Target, a membrane-binding protein from Flavobacterium: MKKYIMIAAVLISSVVMAQNKQPKLEAVGDMVKVTYLHDNGQVQQQGYYKNGKLEGQWVSFDDKGNKVAVAEYNNGQKVGTWLHWNEAAISQVSYSNNRIASVRNIKKDNLVNVD

Starting binder, a 76-residue minibinder: SSSAIEKIKKIQEIIKEIRKKAFEYFQSQFDRIIEEAENDDDKSEEEVEEQIIDVEFSYLFEKQKEVFKVWMSFLQ

Computed backbone of the complex, before any changes:
Amino acid sequence: MKKYIMIAAVLISSVVMAQNKQPKLEAVGDMVKVTYLHDNGQVQQQGYYKNGKLEGQWVSFDDKGNKVAVAEYNNGQKVGTWLHWNEAAISQVSYSNNRIASVRNIKKDNLVNVD
Amino acid sequence: SSSAIEKIKKIQEIIKEIRKKAFEYFQSQFDRIIEEAENDDDKSEEEVEEQIIDVEFSYLFEKQKEVFKVWMSFLQ
């Protein structure tokens, strides 16, 4: 098996290590905005639930405040354009109702004015 | 306050078990994808990478859903 697949899985695992801090919950219309925290109090993940399902934009951060991923959900299904940051690149993944429609890897040394 | 501390500790134990089970599940999914790729000469590297990325995204965001339910039940 290719070593980058194993390295990628290990990196994701190490970045999203779980903790038990109480999340912040805020009612926003018919949704609940949830903010999960790292042990150091920095934002770990933020997004919305609607009717108990992931909804809208979700963002994940490492414990230094850097984005790890940006996601979009509709009624609990993966939709839209997703981004994942790693040490060398950004993976851009387009979803259609939980199915990957396309994948593009963008090396960080090729980026100009990226958000 | 002593009762509140005990309640929070109980919640933390529940969440610890939820996260342990989620980690074990997603690790088994990674292992399965790798094993299937080793046993299928026709599976391209791109197909395997897409499966891994999909599982990674599920682990990142969806592992927290059961944790959310626990906190919602205790904060209401």

The site combined the target's N-terminal helix and following loop with a face of strands bearing Y36, Y49, W58, Y73, W82 and Y95. The binder's second helix lay along these strands. All structures and binding effects here were computed, not measured. Mutated residues are always the binder's, and their contact partners the target's.

## Step 1: I52L, E56Y

In the second helix, I52 had no steady contact and E56 only grazed the target's A8. The pair was predicted to strengthen binding and became the working design. L52 met Y4 and A8, while Y56 lay against L11, V15 and H84, probably covering greasy surface better than glutamate could.

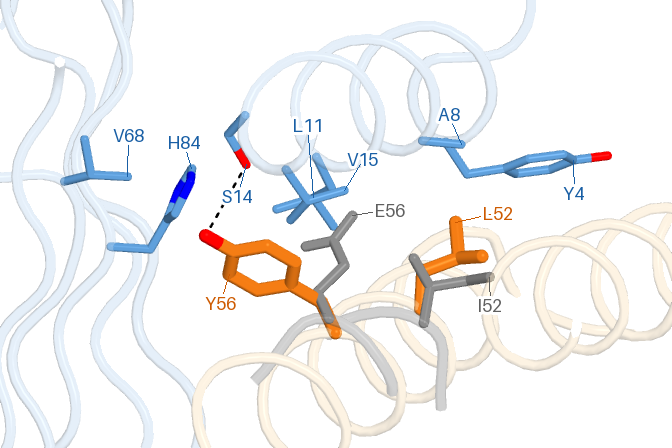
E56Y and I52L near Y4, A8, L11 and H84, with old side chains gray, new ones orange and target residues blue. Throughout, dashed lines are the polar contacts of just the one model drawn; the text goes by what most predictions agree on, which may be fewer bonds.

## Step 2: A37G, L52Y, F68S

A37 had touched the target's Y4, L52 both Y4 and A8, and F68 L25 and Y49. The modelled interaction got weaker. The pose shifted, and G37 and Y52 found no steady partners. S68 hydrogen-bonded to Y36 and Y49 but left L25, apparently too little return for the lost packing.

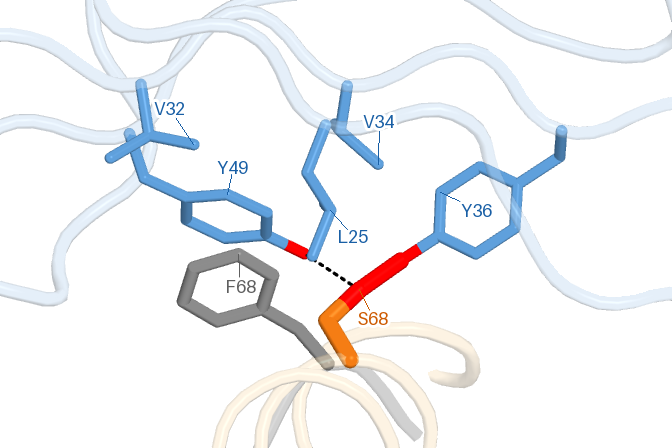
F68S near the target's L25, Y36 and Y49.

## Step 3: E49D, E62L, K65Y

E49 had rested on the target's K3, Y4 and I7, E62 had brushed L54 and Y73, and K65 had leaned on L54. This variant scored below the working design. D49 formed a salt bridge with K3 but lost Y4, L62 lacked steady contact, and Y65 traded L54 for Y49 and G52. The contacts revealed no clear culprit.

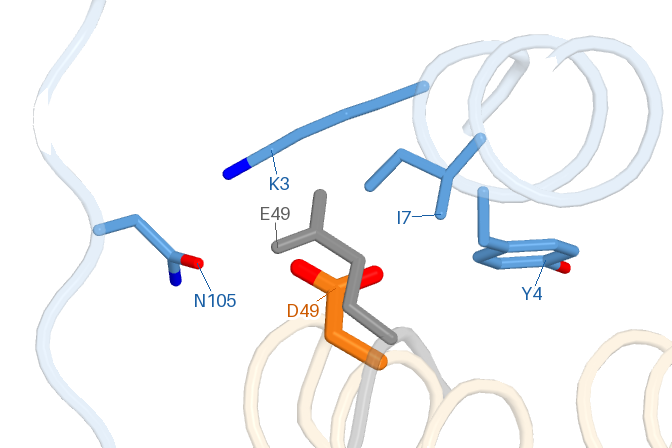
E49D near the target's K3, Y4 and I7.

## Step 4: E49L, D54F, K65F

E49 had bordered the target's helix and K65 its L54, while D54 had paired with K78 and hydrogen-bonded to Y95. Predicted binding weakened sharply, and no reliable pose emerged. Phenylalanine can supply neither of D54's polar bonds, one plausible cause.

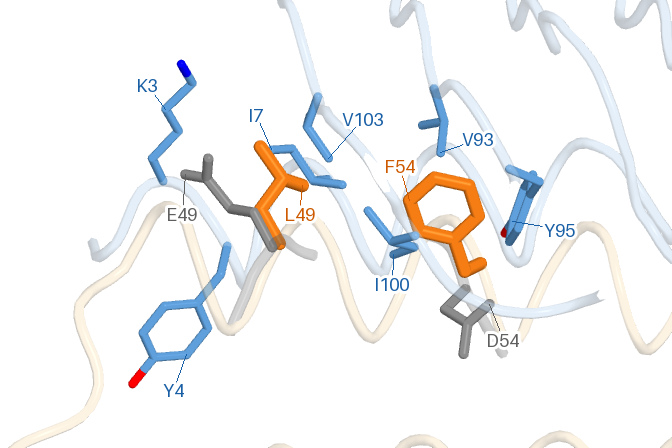
D54F and E49L laid onto the earlier pose, near the target's I7, Y95 and I100.

## Step 5: F23W, F26L, F30H

These first-helix phenylalanines had together covered the target's A8, L11, I12 and V15. The variant scored far below the working design. The binder shifted and none of the replacements held a steady contact, suggesting that this hydrophobic stretch needed a closely fitted nonpolar partner.

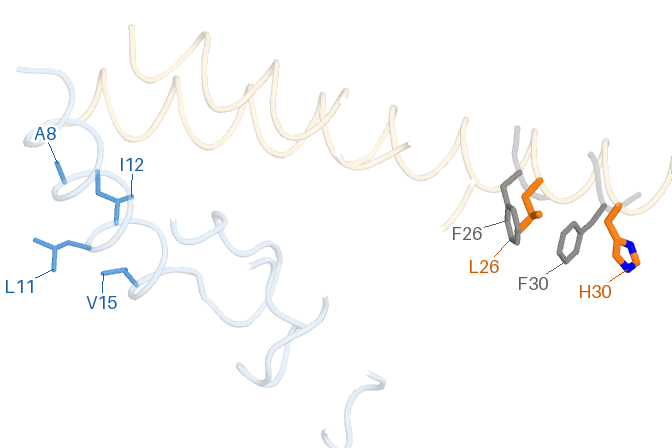
F30H and F26L near the target's A8, L11, I12 and V15.

## Step 6: F57V, S58E, W71H

F57 had nestled among the target's W82, H84, V93 and Y95, S58 had hydrogen-bonded to K78, and W71 had covered Q22 and P23. The modelled interaction got much weaker, with no dependable placement. Shrinking two aromatic side chains probably removed important buried surface.

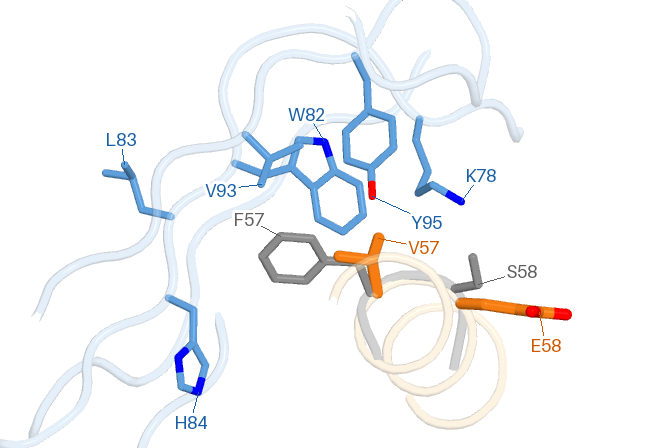
F57V and S58E laid onto the earlier pose, near the target's K78, W82 and Y95.

## Step 7: S58D, K65R, F68Y

S58 had bonded to the target's K78, K65 had touched L54, and F68 had met L25 and Y49. These mutations were predicted to strengthen binding and were carried forward. D58 made a salt bridge with K78. R65 kept L54, added Y49 and hydrogen-bonded to the G52 backbone, while Y68 retained both partners. Adding polar bonds while preserving this packing probably helped.

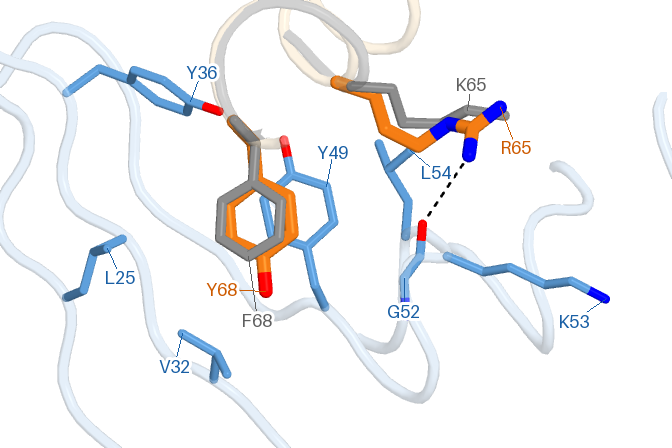
F68Y and K65R near the target's L25, Y49, G52 and L54.

## Step 8: K43L, E49L, L60I

Loop residue K43 had no steady partner, E49 had touched the target's K3, Y4 and I7, and L60 had rested on S60, its backbone bonded to Q45. The result scored below the working design. L43 gained nothing, L49 kept only I7, and I60 kept the bond but lost S60. Thinner packing may have been responsible.

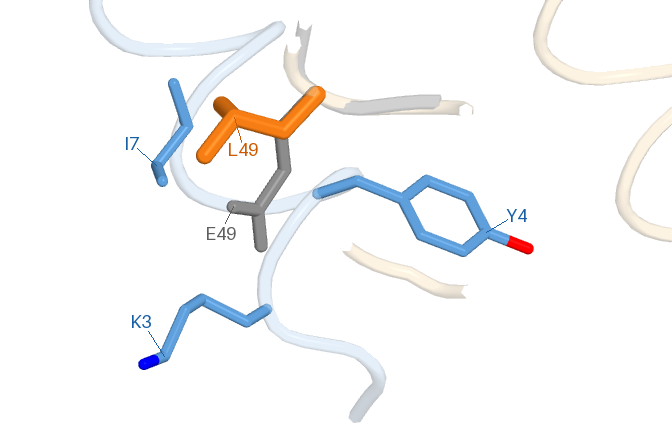
E49L near the target's K3, Y4 and I7.

## Step 9: R19K, D58V, F61V

R19 had touched the target's A18, D58 had paired with K78, and F61 had filled a pocket including W58, A71, Y73 and W82. The trio was predicted to weaken binding greatly, leaving the pose uncertain. Valine could not replace the charge at 58 and was probably too small at 61.

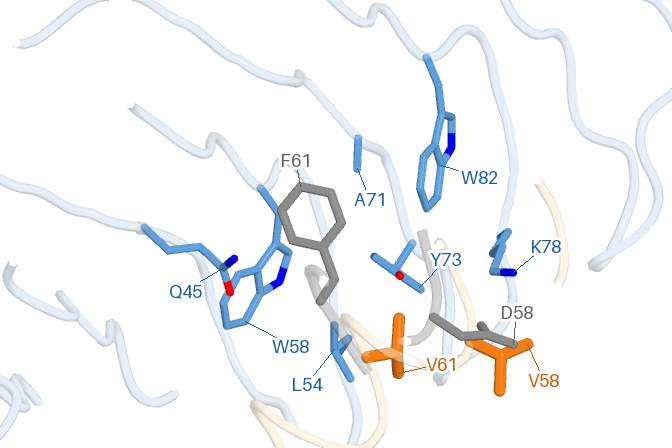
F61V and D58V laid onto the earlier pose, near the target's W58, Y73, K78 and W82.

## Step 10: I53L, L60R

I53 had contacted the target's V93, I100 and V103, and L60 its Q45 and S60. The modelled interaction weakened. R60 added hydrogen bonds to S60 and the S14 backbone, while L53 kept V103 but exchanged its other partners for L11. The new bonds may not have repaid the cost of partly burying a charge.

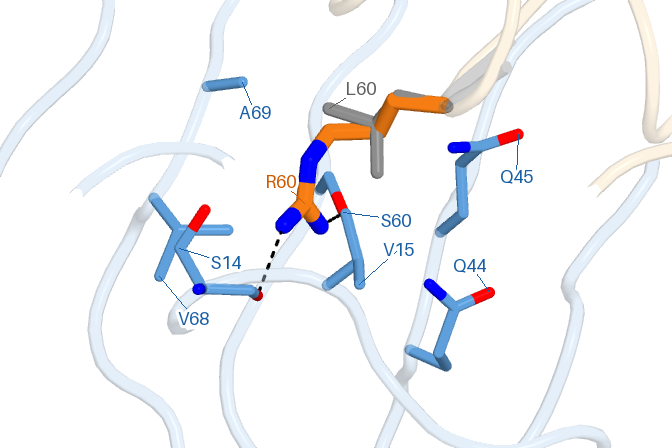
L60R near the target's S14, Q45 and S60.

## Step 11: F30M, F57A, L60F

F30 had covered the target's A8, L11 and I12, F57 had occupied the site between W82 and V93, and L60 had sat against S60. This combination scored far below the working design and yielded no trustworthy pose. Alanine probably left a cavity at 57, although the other mutations may have contributed.

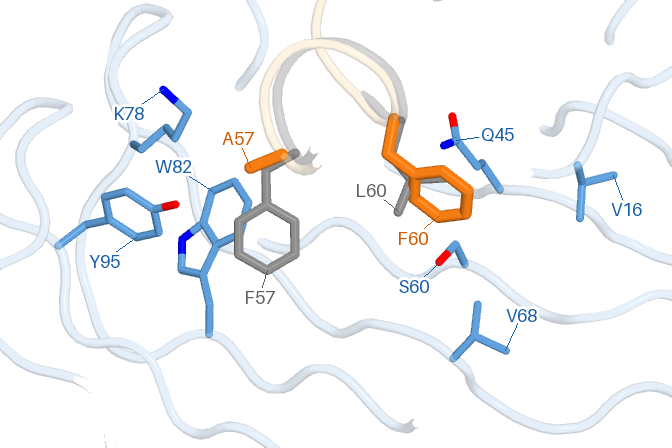
F57A and L60F near the target's S60, W82 and Y95.

## Step 12: I34Y, V48L, Q64L

I34 had touched the target's Y4 and I5, V48 also Y4, and Q64 had lain on Y36 and hydrogen-bonded to Q44. Predicted binding became much weaker. L64 packed against Y36, Q45 and W58 but lost the Q44 bond, and both Y34 and L48 drew away from Y4. Either loss could have mattered.

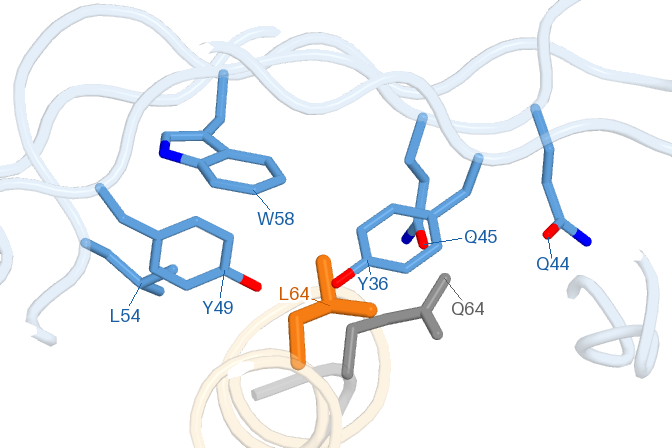
Q64L near the target's Y36, Q44, Q45 and W58.

## Step 13: E45R, F57L, L60V

E45 had contacted the target's K2 and Y4, F57 its W82, H84, V93 and Y95, and L60 its Q45 and S60. The variant scored well below the working design. L57 lost H84 and Y95, V60 lost S60, and R45 only skimmed Y4. The smaller side chains probably underfilled their sites.

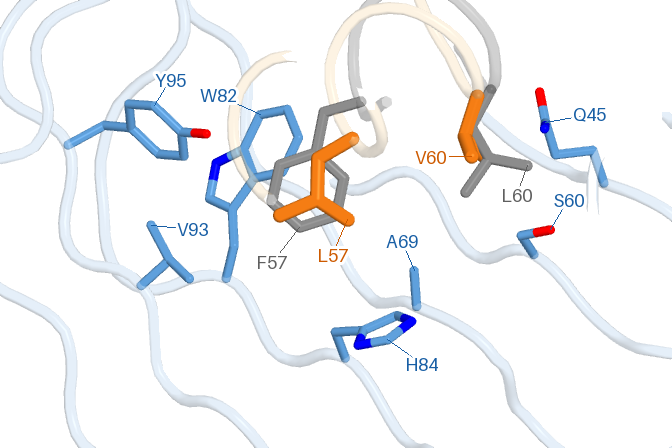
F57L and L60V near the target's S60, W82, H84 and Y95.

## Step 14: E49D, L52F, F61I

E49 and L52 had lined the target's helix around Y4, and F61 had filled the aromatic pocket. The modelled interaction weakened markedly. D49 kept only I7, and F52 added I7 to its partners. I61 touched L54, W58 and Y73 but no longer A71 or W82, suggesting that hydrophobicity alone could not replace the ring.

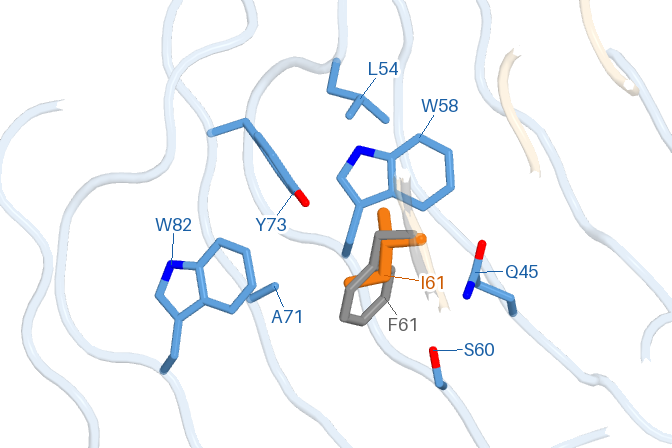
F61I near the target's W58, A71, Y73 and W82.

## Step 15: F30L, E50N, Y56R

F30 had covered the target's A8, L11 and I12, E50 had touched I100, and Y56 had spanned L11, S14 and H84. Together the mutations were predicted to weaken binding substantially. N50 kept I100, but L30 lost steady contact and R56 held only H84. Uncovering the target's helix was the likely cost.

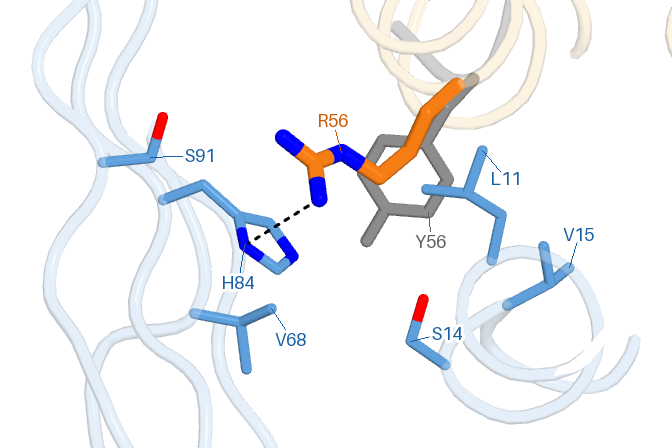
Y56R near the target's L11, S14 and H84.

## Step 16: E38L, Y56Q, L60V

E38 had brushed the target's Y4 and I5, Y56 had bridged its helix and H84, and L60 had met Q45 and S60. The design scored far lower, and its pose moved. L38 had no steady partner and V60 lost the Q45 bond. Q56 still bonded to H84 but left L11 and S14, hinting that tyrosine's ring mattered beyond its hydrogen bond.

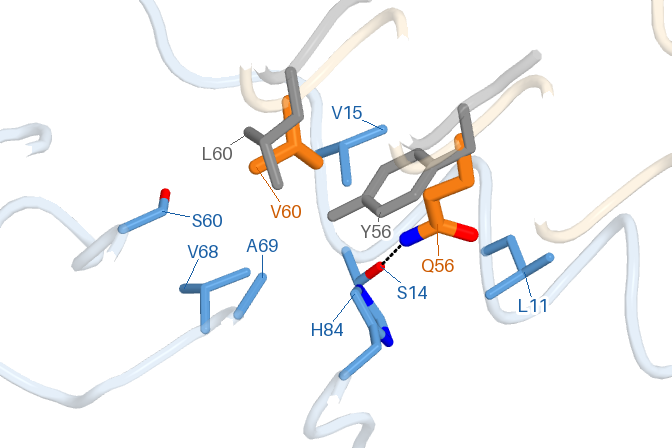
Y56Q and L60V near the target's L11, S60 and H84.

## Step 17: I15V, E49L, E50G

I15 had grazed the target's N20, E49 had touched K3, Y4 and I7, and E50 had rested on I100. The modelled interaction got stronger, making this the working design. The binder's V15 settled against N20, L49 linked I7 with V103 and N105, and G50 made little contact. E49L had also appeared in two lower-scoring variants, so any benefit depended on context; perhaps glycine let the helix settle differently.

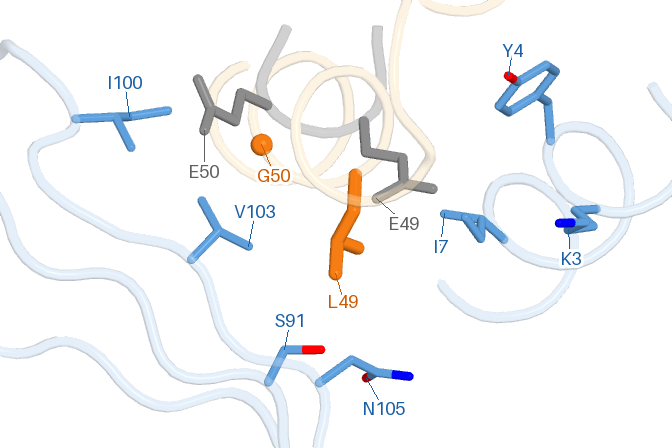
E49L and E50G near the target's I7, I100, V103 and N105.

## Step 18: E45Q, L60Q, Y68H

E45 had touched the target's K3, L60 its Q45 and S60, and Y68 its L25, V32 and Y49. This set scored below the working design. The binder's Q45 made only glancing contact, Q60 traded S60 for a bond to the V16 backbone, and H68 kept only Y49. Lost nonpolar packing was a likely reason.

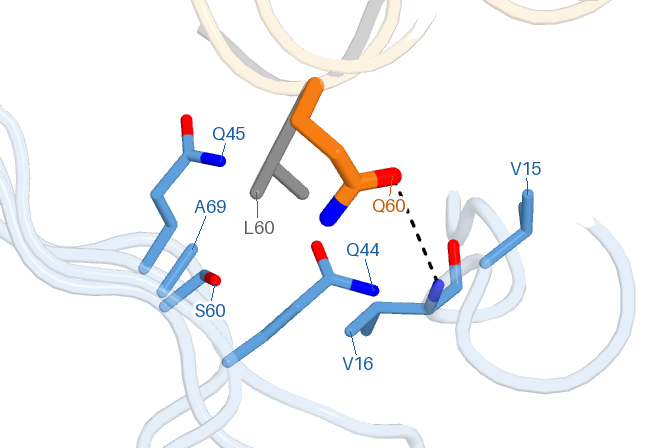
L60Q near the target's V16, Q45 and S60.

## The resulting design

The best design came from step 17 and carried I15V, E49L, E50G, I52L, E56Y, S58D, K65R and F68Y. It scored far above the start, with a confidently predicted interface.

Final sequence: SSSAIEKIKKIQEIVKEIRKKAFEYFQSQFDRIIEEAENDDDKSEEEVLGQLIDVYFDYLFEKQREVYKVWMSFLQ

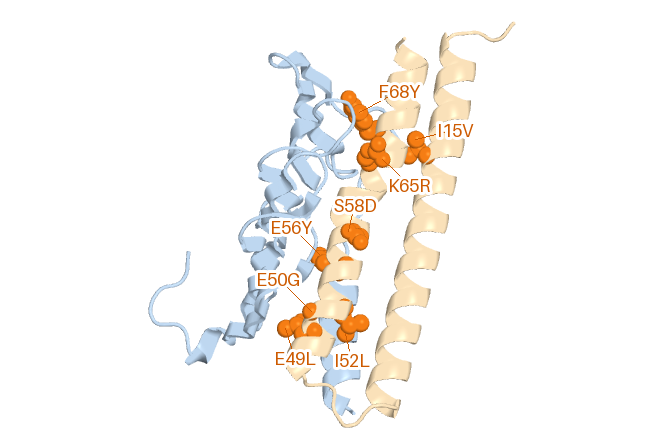
The final complex, target pale blue and binder pale orange, with side chains that differ from the start as orange spheres.

Because mutations always came in groups, individual preferences remained inferences. On the target's strands, the predictions favored phenylalanine at binder positions 57 and 61, leucine at 60, and a large ring at 68 against L25 and Y49. On its helix and following loop, they favored the binder's F23, F26 and F30, leucines at 49 and 52, and Y56 reaching from L11 to H84. Polar side chains suited specific partners: the binder's D54 and D58 at K78, Q64 at Q44, and R65 at the G52 backbone. The predictions argued against shrinking the aromatic anchors, removing the acids facing K78, or giving up nonpolar packing for an extra hydrogen bond.